Interviewer: The target is a DUF2267 domain-containing protein from Myxococcota: MATLAERLLRPEAREAVIEGCCGLVDDEVSNKRGLSGVAVKAGFAVVSRVKPGFVREVVSKLLPEFVAALEPAYEQSRAEVGEAGEGGDARVAEVFVARVTRERGATAEALLAVTDSRIGEARPSVRKAYEKLRPTARENVEAALPGLLAAIRRHLD

The starting design is a 69-residue minibinder: SAMEAFFAEQRDHVRILSFIMMLLFHQAAQDGGENAEELSEAVVQFVEAVLEDEEKEQEAERRWRHNNQ

The two are predicted to dock like this:
Amino acid sequence: MATLAERLLRPEAREAVIEGCCGLVDDEVSNKRGLSGVAVKAGFAVVSRVKPGFVREVVSKLLPEFVAALEPAYEQSRAEVGEAGEGGDARVAEVFVARVTRERGATAEALLAVTDSRIGEARPSVRKAYEKLRPTARENVEAALPGLLAAIRRHLD
Amino acid sequence: SAMEAFFAEQRDHVRILSFIMMLLFHQAAQDGGENAEELSEAVVQFVEAVLEDEEKEQEAERRWRHNNQ
Repeated sequence: MATLAERLLRPEAREAVIEGCCGLVDDEVSNKRGLSGVAVKAGFAVVSRVKPGFVREVVSKLLPEFVAALEPAYEQSRAEVGEAGEGGDARVAEVFVARVTRERGATAEALLAVTDSRIGEARPSVRKAYEKLRPTARENVEAALPGLLAAIRRHLD
Repeated sequence: SAMEAFFAEQRDHVRILSFIMMLLFHQAAQDGGENAEELSEAVVQFVEAVLEDEEKEQEAERRWRHNNQ
């Protein structure tokens, strides 16, 4: 009867999920999967120099909030599979990934509600840059969902 | 086509970078530490670099499509 939070936020799982997500960020910036200009890599390096460990801090603080936003989909997936015990965990994980993928627009908006909630007190330059990105944010989150799901799925069996 | 798949992949890359930027904004907006102003400037510079790369990708795709009509 474990919730998504109970599965992903236990100490050892939480650390592994954080490391996986940080790796996804590093992979995208390093251009392992696509084209990134010198300026993108330089800008990321400046952020890391100004505040060492900032990406890990971001992931660490956002993970519980994202898990909470995803909890309803996980609960619905458990309900769909039935109330079977841990013998059904692999099936629940399969149904959960399929549900999130099928409902990716709604999932993206649930995650964006988290990030939207904190921007109002940002410095004007940060807020203006966020406003430039927000119109396409759903599509951006949808593109990131496969990597996020892969990073958490191996902890759900 | 191979070129269609390549451009779709590049759009996904840019979109994921944009999502990463939004996560950095979320946390930078809440940072009241000693370096908060410097952090905000660094995050904005990173965003501007990603937006510039997005424009370059879109221009490359437009040029490819024009040359293949």

How does it sit?

Designer: Every structure and outcome here is computed, with nothing measured. The binder's first helix lays I20, L23 and L24 against the target's hydrophobic V25, L62 and F54, while its F19 reaches target F66 and V141. The second helix runs alongside, touching the target around V40, V50 and V126.

Interviewer: What about the first trial, with the binder mutations E37W, S40M and V43W?

Designer: E37 rests on target R123, S40 grazes target R123 and V126, and V43 grazes target V47 and F54. The set is predicted to be very harmful. No reliable pose emerges, so crowding by the larger side chains is only a guess. The start remains the current lead.

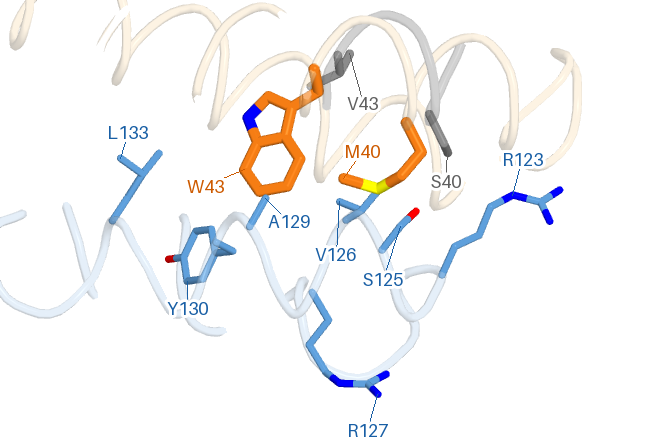
V43W and S40M, laid onto the earlier pose near target R123 and V126, with old side chains gray, new ones orange and target residues blue. Here and below, any dashes link polar atoms that lie close in one sampled model; the text counts only contacts that most of the models share.

Interviewer: And L51I with D53P?

Designer: In the second helix, L51 touches target K132 and L133, and D53 touches target V40. Predicted affinity decreases, and the binder's placement becomes uncertain. Proline may disrupt the helix, though its effect is not isolated.

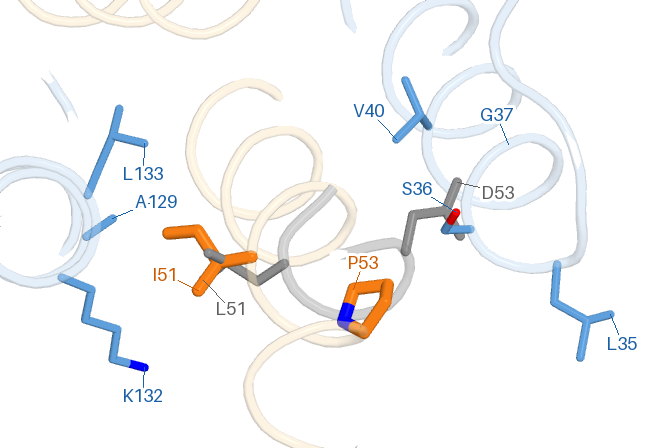
D53P and L51I near target V40, K132 and L133.

Interviewer: What do R15Q, D31S and V44I do?

Designer: R15 lies against target E139, N140 and A143, the loop residue D31 forms a salt bridge with target K51, and V44 meets target S125 and V126. The combination is predicted to be deleterious. Losing charge pairing could matter, but there is no dependable pose to check.

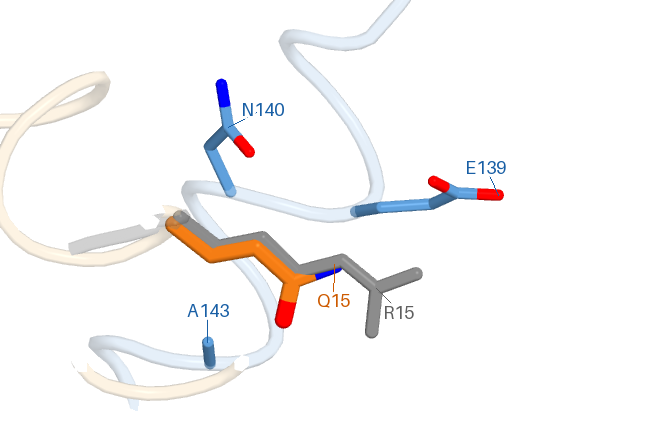
R15Q beside target E139, N140 and A143.

Interviewer: How about E38G and D53N?

Designer: E38 leans on target V50, and D53 on target V40. The pair is predicted to be neutral and is not kept. Glycine only brushes its neighbor, while asparagine preserves the contact, suggesting neither acid is essential.

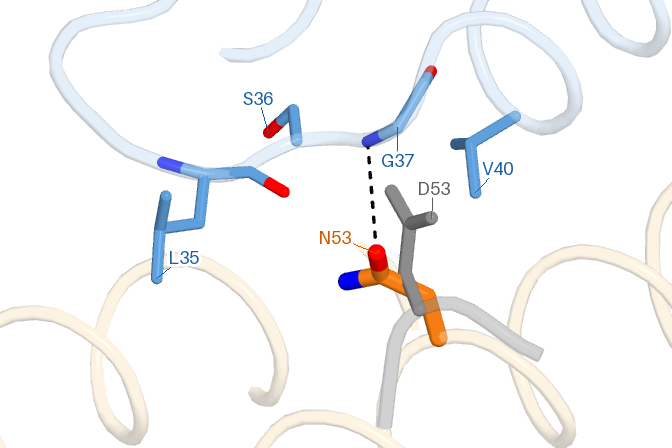
D53N near target S36 and V40.

Interviewer: And I16R with L23Q?

Designer: In the first helix, I16 contacts target E28, A143 and A144, and L23 contacts target L62 and F66. Predicted affinity hardly changes, so the start stays. Arginine adds a salt bridge to target E28, while glutamine loses target F66. A gain may be offsetting a loss.

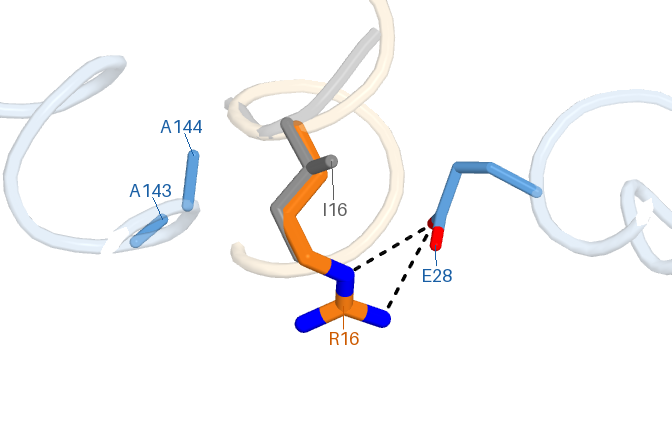
I16R among target E28, A143 and A144.

Interviewer: What happens with M22E, L39K and V50S?

Designer: M22 nestles among target L112, Y130, L133 and A137. L39 meets target V50, K51 and F54, and the binder's own V50 touches target V40. These mutations are predicted to be harmful, leaving no trustworthy pose. Putting charges against largely hydrophobic surfaces is a plausible cost.

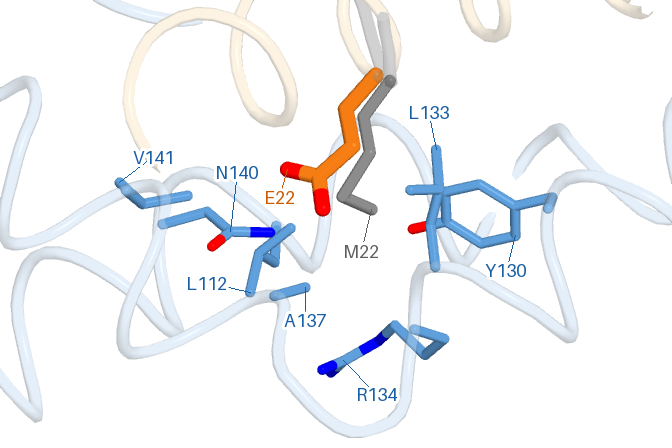
M22E among target L112, Y130, L133 and A137.

Interviewer: How about D12R and S18K?

Designer: In the first helix, D12 grazes target A143 and S18 touches target N140. Predicted affinity increases greatly, making this the current lead. Binder K18 spans target L133 and N140, while binder R12 remains peripheral. Lysine's longer reach may explain it, although both mutations also make the binder more positive.

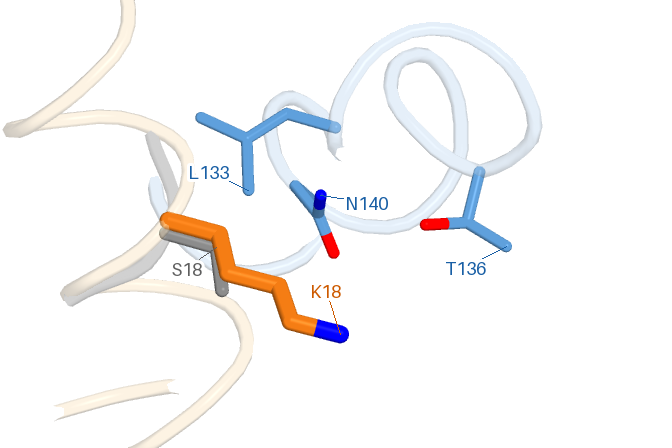
S18K beside target L133, T136 and N140.

Interviewer: From there, what about K18L and L51E?

Designer: K18 has those same contacts, and L51 now rests on target K132. The modelled interface deteriorates. Glutamate forms a salt bridge with target K132, but leucine loses target L133, and binder Q30 loses its hydrogen bond to target R118. The new bridge apparently cannot compensate.

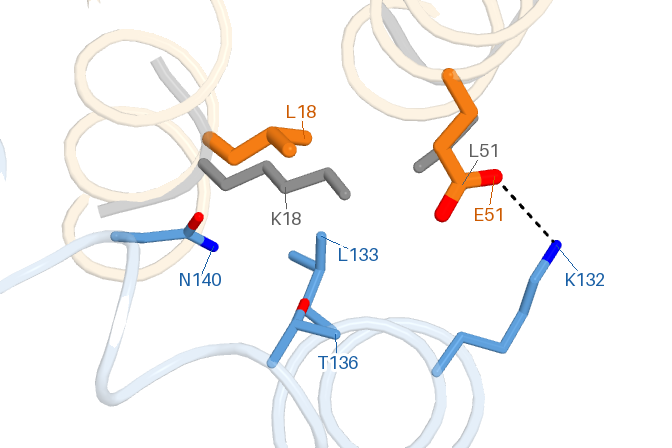
K18L and L51E near target K132, L133 and N140.

Interviewer: And R12K with M22Q?

Designer: R12 skims target A143, while M22 fills the site around target Y130 and L133. The changes are predicted to be harmless, but are not carried forward. Lysine stays peripheral. Glutamine keeps target A137 and hydrogen-bonds to target N140, perhaps making up for lost packing.

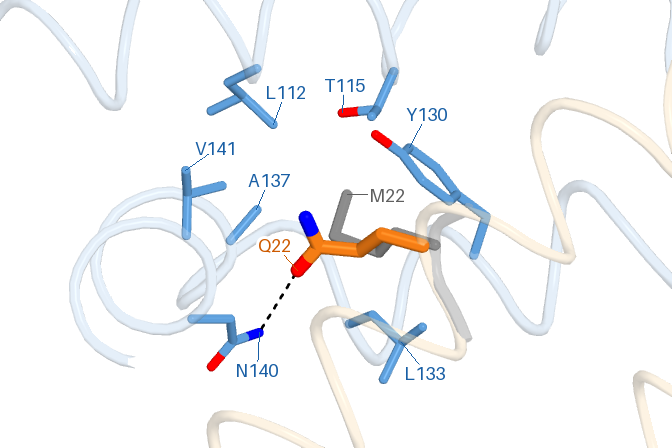
M22Q among target Y130, L133, A137 and N140.

Interviewer: What do F25R, D53L and E57V do?

Designer: F25 lies on target V126, A129, Y130 and L133. Binder D53 and E57 both form salt bridges with target K32, and the former also contacts target S36 and V40. The modelled interface improves, and this becomes the current lead. Arginine hydrogen-bonds to the backbone of target T115 while still touching target V126 and Y130. Leucine and valine both settle against target L35, and binder K18 gains a hydrogen bond to target T136. Either the polar anchoring or the new hydrophobic patch could be responsible.

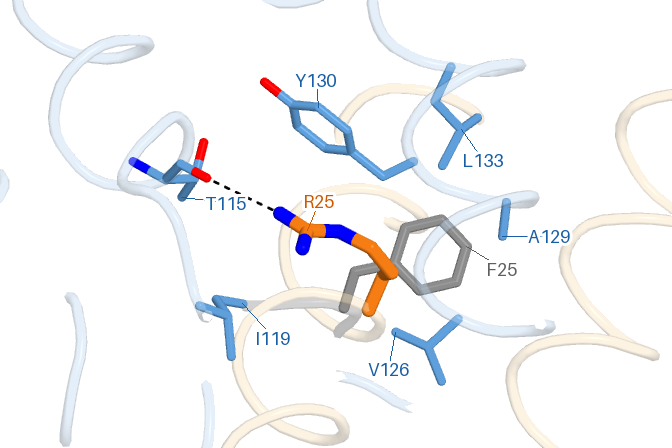
F25R among target T115, V126 and Y130.

Interviewer: How do R12W, F19N and L24V fare?

Designer: R12 brushes target A143, F19 sits among target F66, N140, V141 and A144, and L24 covers target F54 and V58. Predicted affinity decreases. Tryptophan and asparagine gain hydrogen bonds to the target's backbone, but asparagine gives up target F66 and A144, and valine loses target V58. The lost hydrophobic packing probably outweighs those bonds.

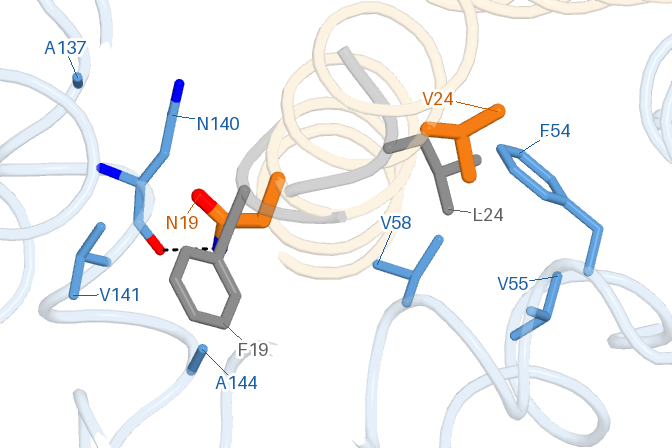
F19N and L24V near target F54, V58, N140 and V141.

Interviewer: And I16E with A49F?

Designer: I16 touches target E28 and A143, and A49 touches target A39. This pair is predicted to be deleterious. Phenylalanine extends onto target V40 and G43, but glutamate sits close to target E28, so repulsion between the acids is the likelier cause.

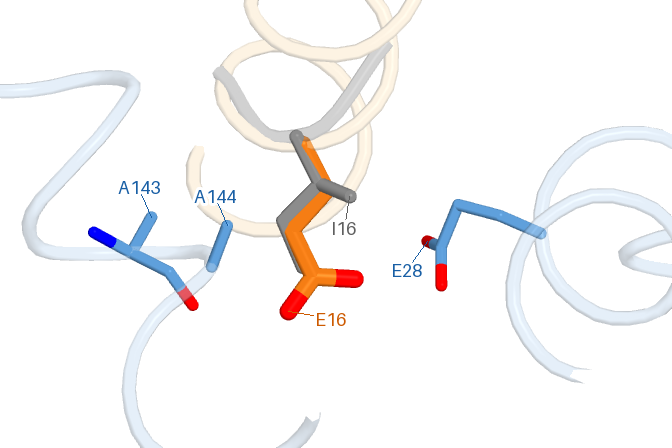
I16E beside target E28, A143 and A144.

Interviewer: What about K18M and A42Y?

Designer: K18 lies along target L133 and N140 and bonds to target T136, while A42 faces target V47. Predicted affinity decreases sharply, with no credible pose. Tyrosine may be too large for alanine's space, and losing lysine may add to the cost.

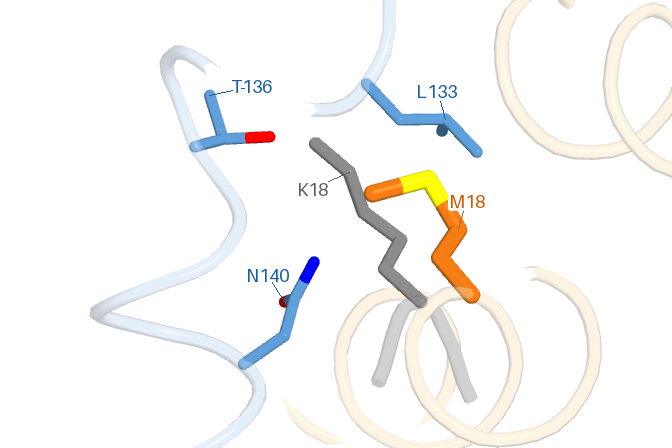
K18M near target L133, T136 and N140.

Interviewer: How about R15L with R25Y?

Designer: R15 rests on target E139, N140 and A143, and R25 bonds to the backbone of target T115. Together they are predicted to be harmful. Leucine keeps the same neighbors but offers no charge beside target E139. Tyrosine touches target V126 and A129 without the backbone bond. Either loss could matter.

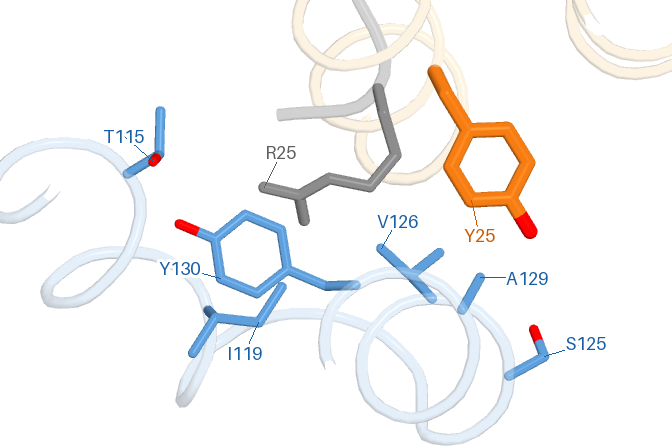
R25Y among target T115, V126 and A129.

Interviewer: And K18E with E48H?

Designer: K18 engages target L133, T136 and N140, and E48 forms a salt bridge with target K132. Here the modelled interface deteriorates. The new glutamate only hydrogen-bonds to target N140, and histidine finds no lasting partner, so both mutations may contribute.

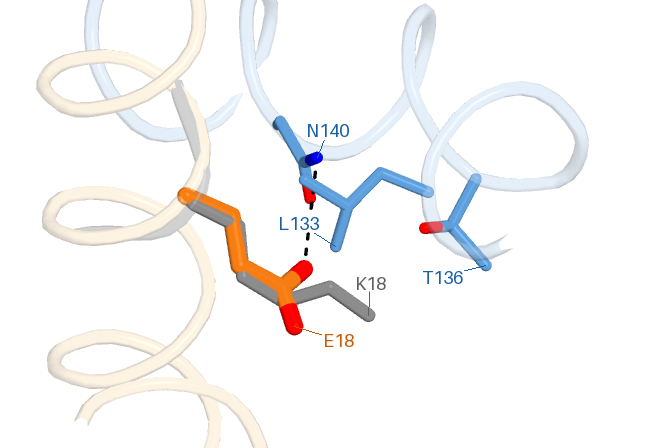
K18E beside target L133, T136 and N140.

Interviewer: What happens with H13M, E37W and F46Q?

Designer: H13 hydrogen-bonds to target E28 and N31, E37 grazes target R123, and F46 covers target V40, G43, F44 and V47. The trial is predicted to be neutral, so the current lead stands. Methionine loses those bonds, tryptophan rests on target R123, and glutamine retains most of the packing while bonding to the backbone of target V40. Binder I20 and M21 also reach target F44, possibly compensating.

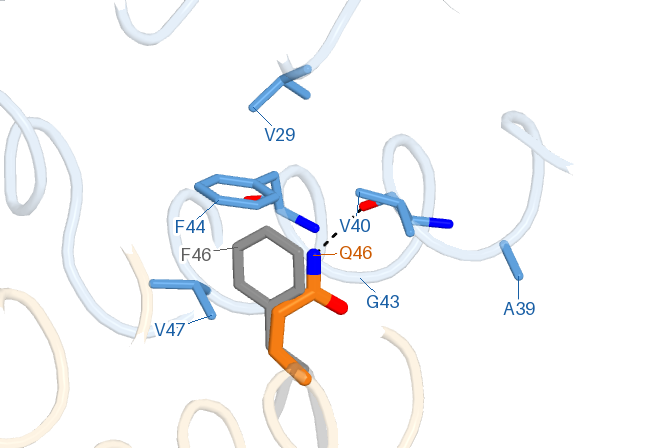
F46Q against target V40, G43 and F44.

Interviewer: What about K18M with V43I?

Designer: K18 again meets target L133, T136 and N140, and V43 skims target V47 and F54. Predicted affinity decreases. Isoleucine remains a marginal contact. Methionine preserves lysine's packing but lacks its charge and its bond to target T136, suggesting that length alone is insufficient.

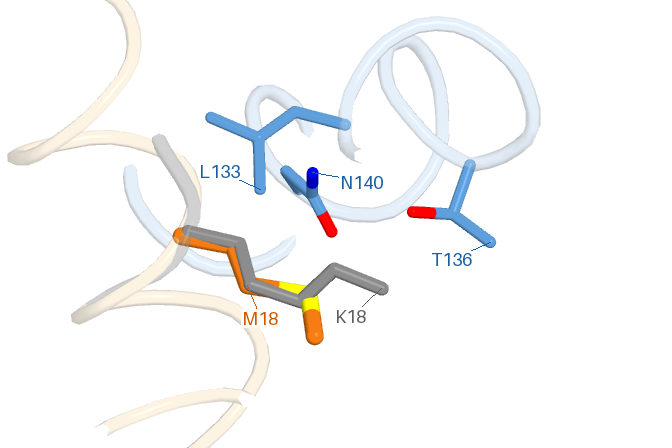
K18M alongside target L133, T136 and N140.

Interviewer: And D31T, F46G and L53F?

Designer: D31 pairs with target K51 but lies near the like-charged target E57. F46 covers the patch around target G43, and L53 touches target L35 and S36. The modelled interface is about as good as before, and the mutations are not kept. Threonine and glycine make little contact, but the new phenylalanine adds target V40, and binder I20, M21 and L24 reach target F44, which may balance the losses. Binder K18 also loses its bond to target T136, so that bond seems dispensable here.

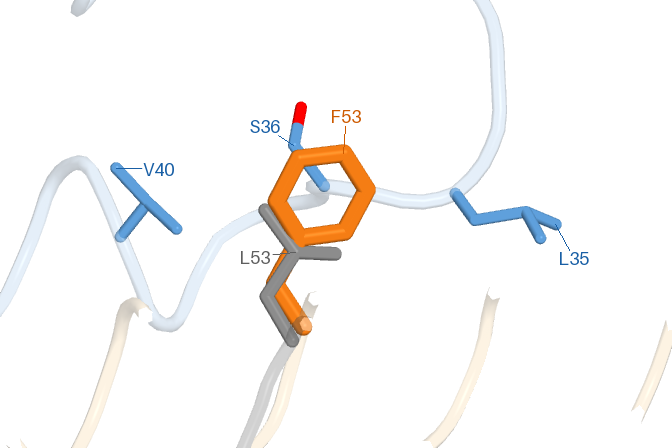
L53F near target L35, S36 and V40.

Interviewer: Which design is best overall?

Designer: The one carrying D12R, S18K, F25R, D53L and E57V. Its interface is confidently modelled, and its predicted affinity is far above the start's: SAMEAFFAEQRRHVRILKFIMMLLRHQAAQDGGENAEELSEAVVQFVEAVLELEEKVQEAERRWRHNNQ

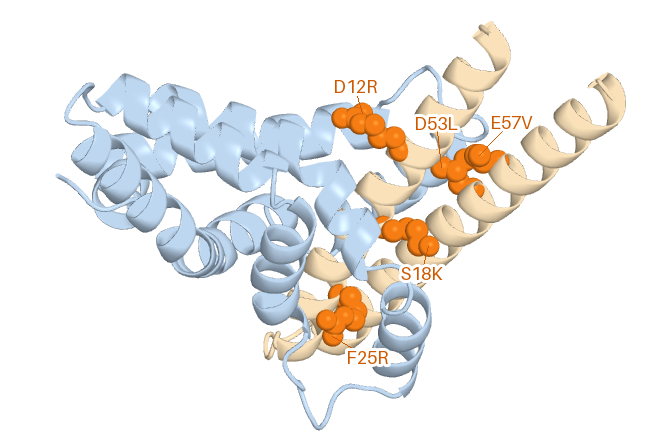
The whole final complex, with the target pale blue, the binder pale orange and side chains that differ from the start as orange spheres.

Interviewer: So what does this target want from a binder?

Designer: The predictions favor a hydrophobic first helix bordered by long, positive side chains, though mutations always came in groups, so individual roles are inferred. Binder F19 and L24 supply packing against target F66, F54 and V58. Lysine is favored at binder position 18, beside target L133 and N140, and every variant replacing it fares worse. Arginine suits position 25, reaching the backbone of target T115, and appears to suit position 15, near target E139. On the second helix, the predictions favor hydrophobic residues at 53 and 57 against target L35, and probably an acid at 48 facing target K132.

Binder positions 22, 23 and 46 can accept glutamine when other contacts appear to compensate. The predictions argue against an acid at 16 beside target E28, charges at the hydrophobic positions 22 and 39, bulky aromatics at 42 and 43, and proline within the second helix.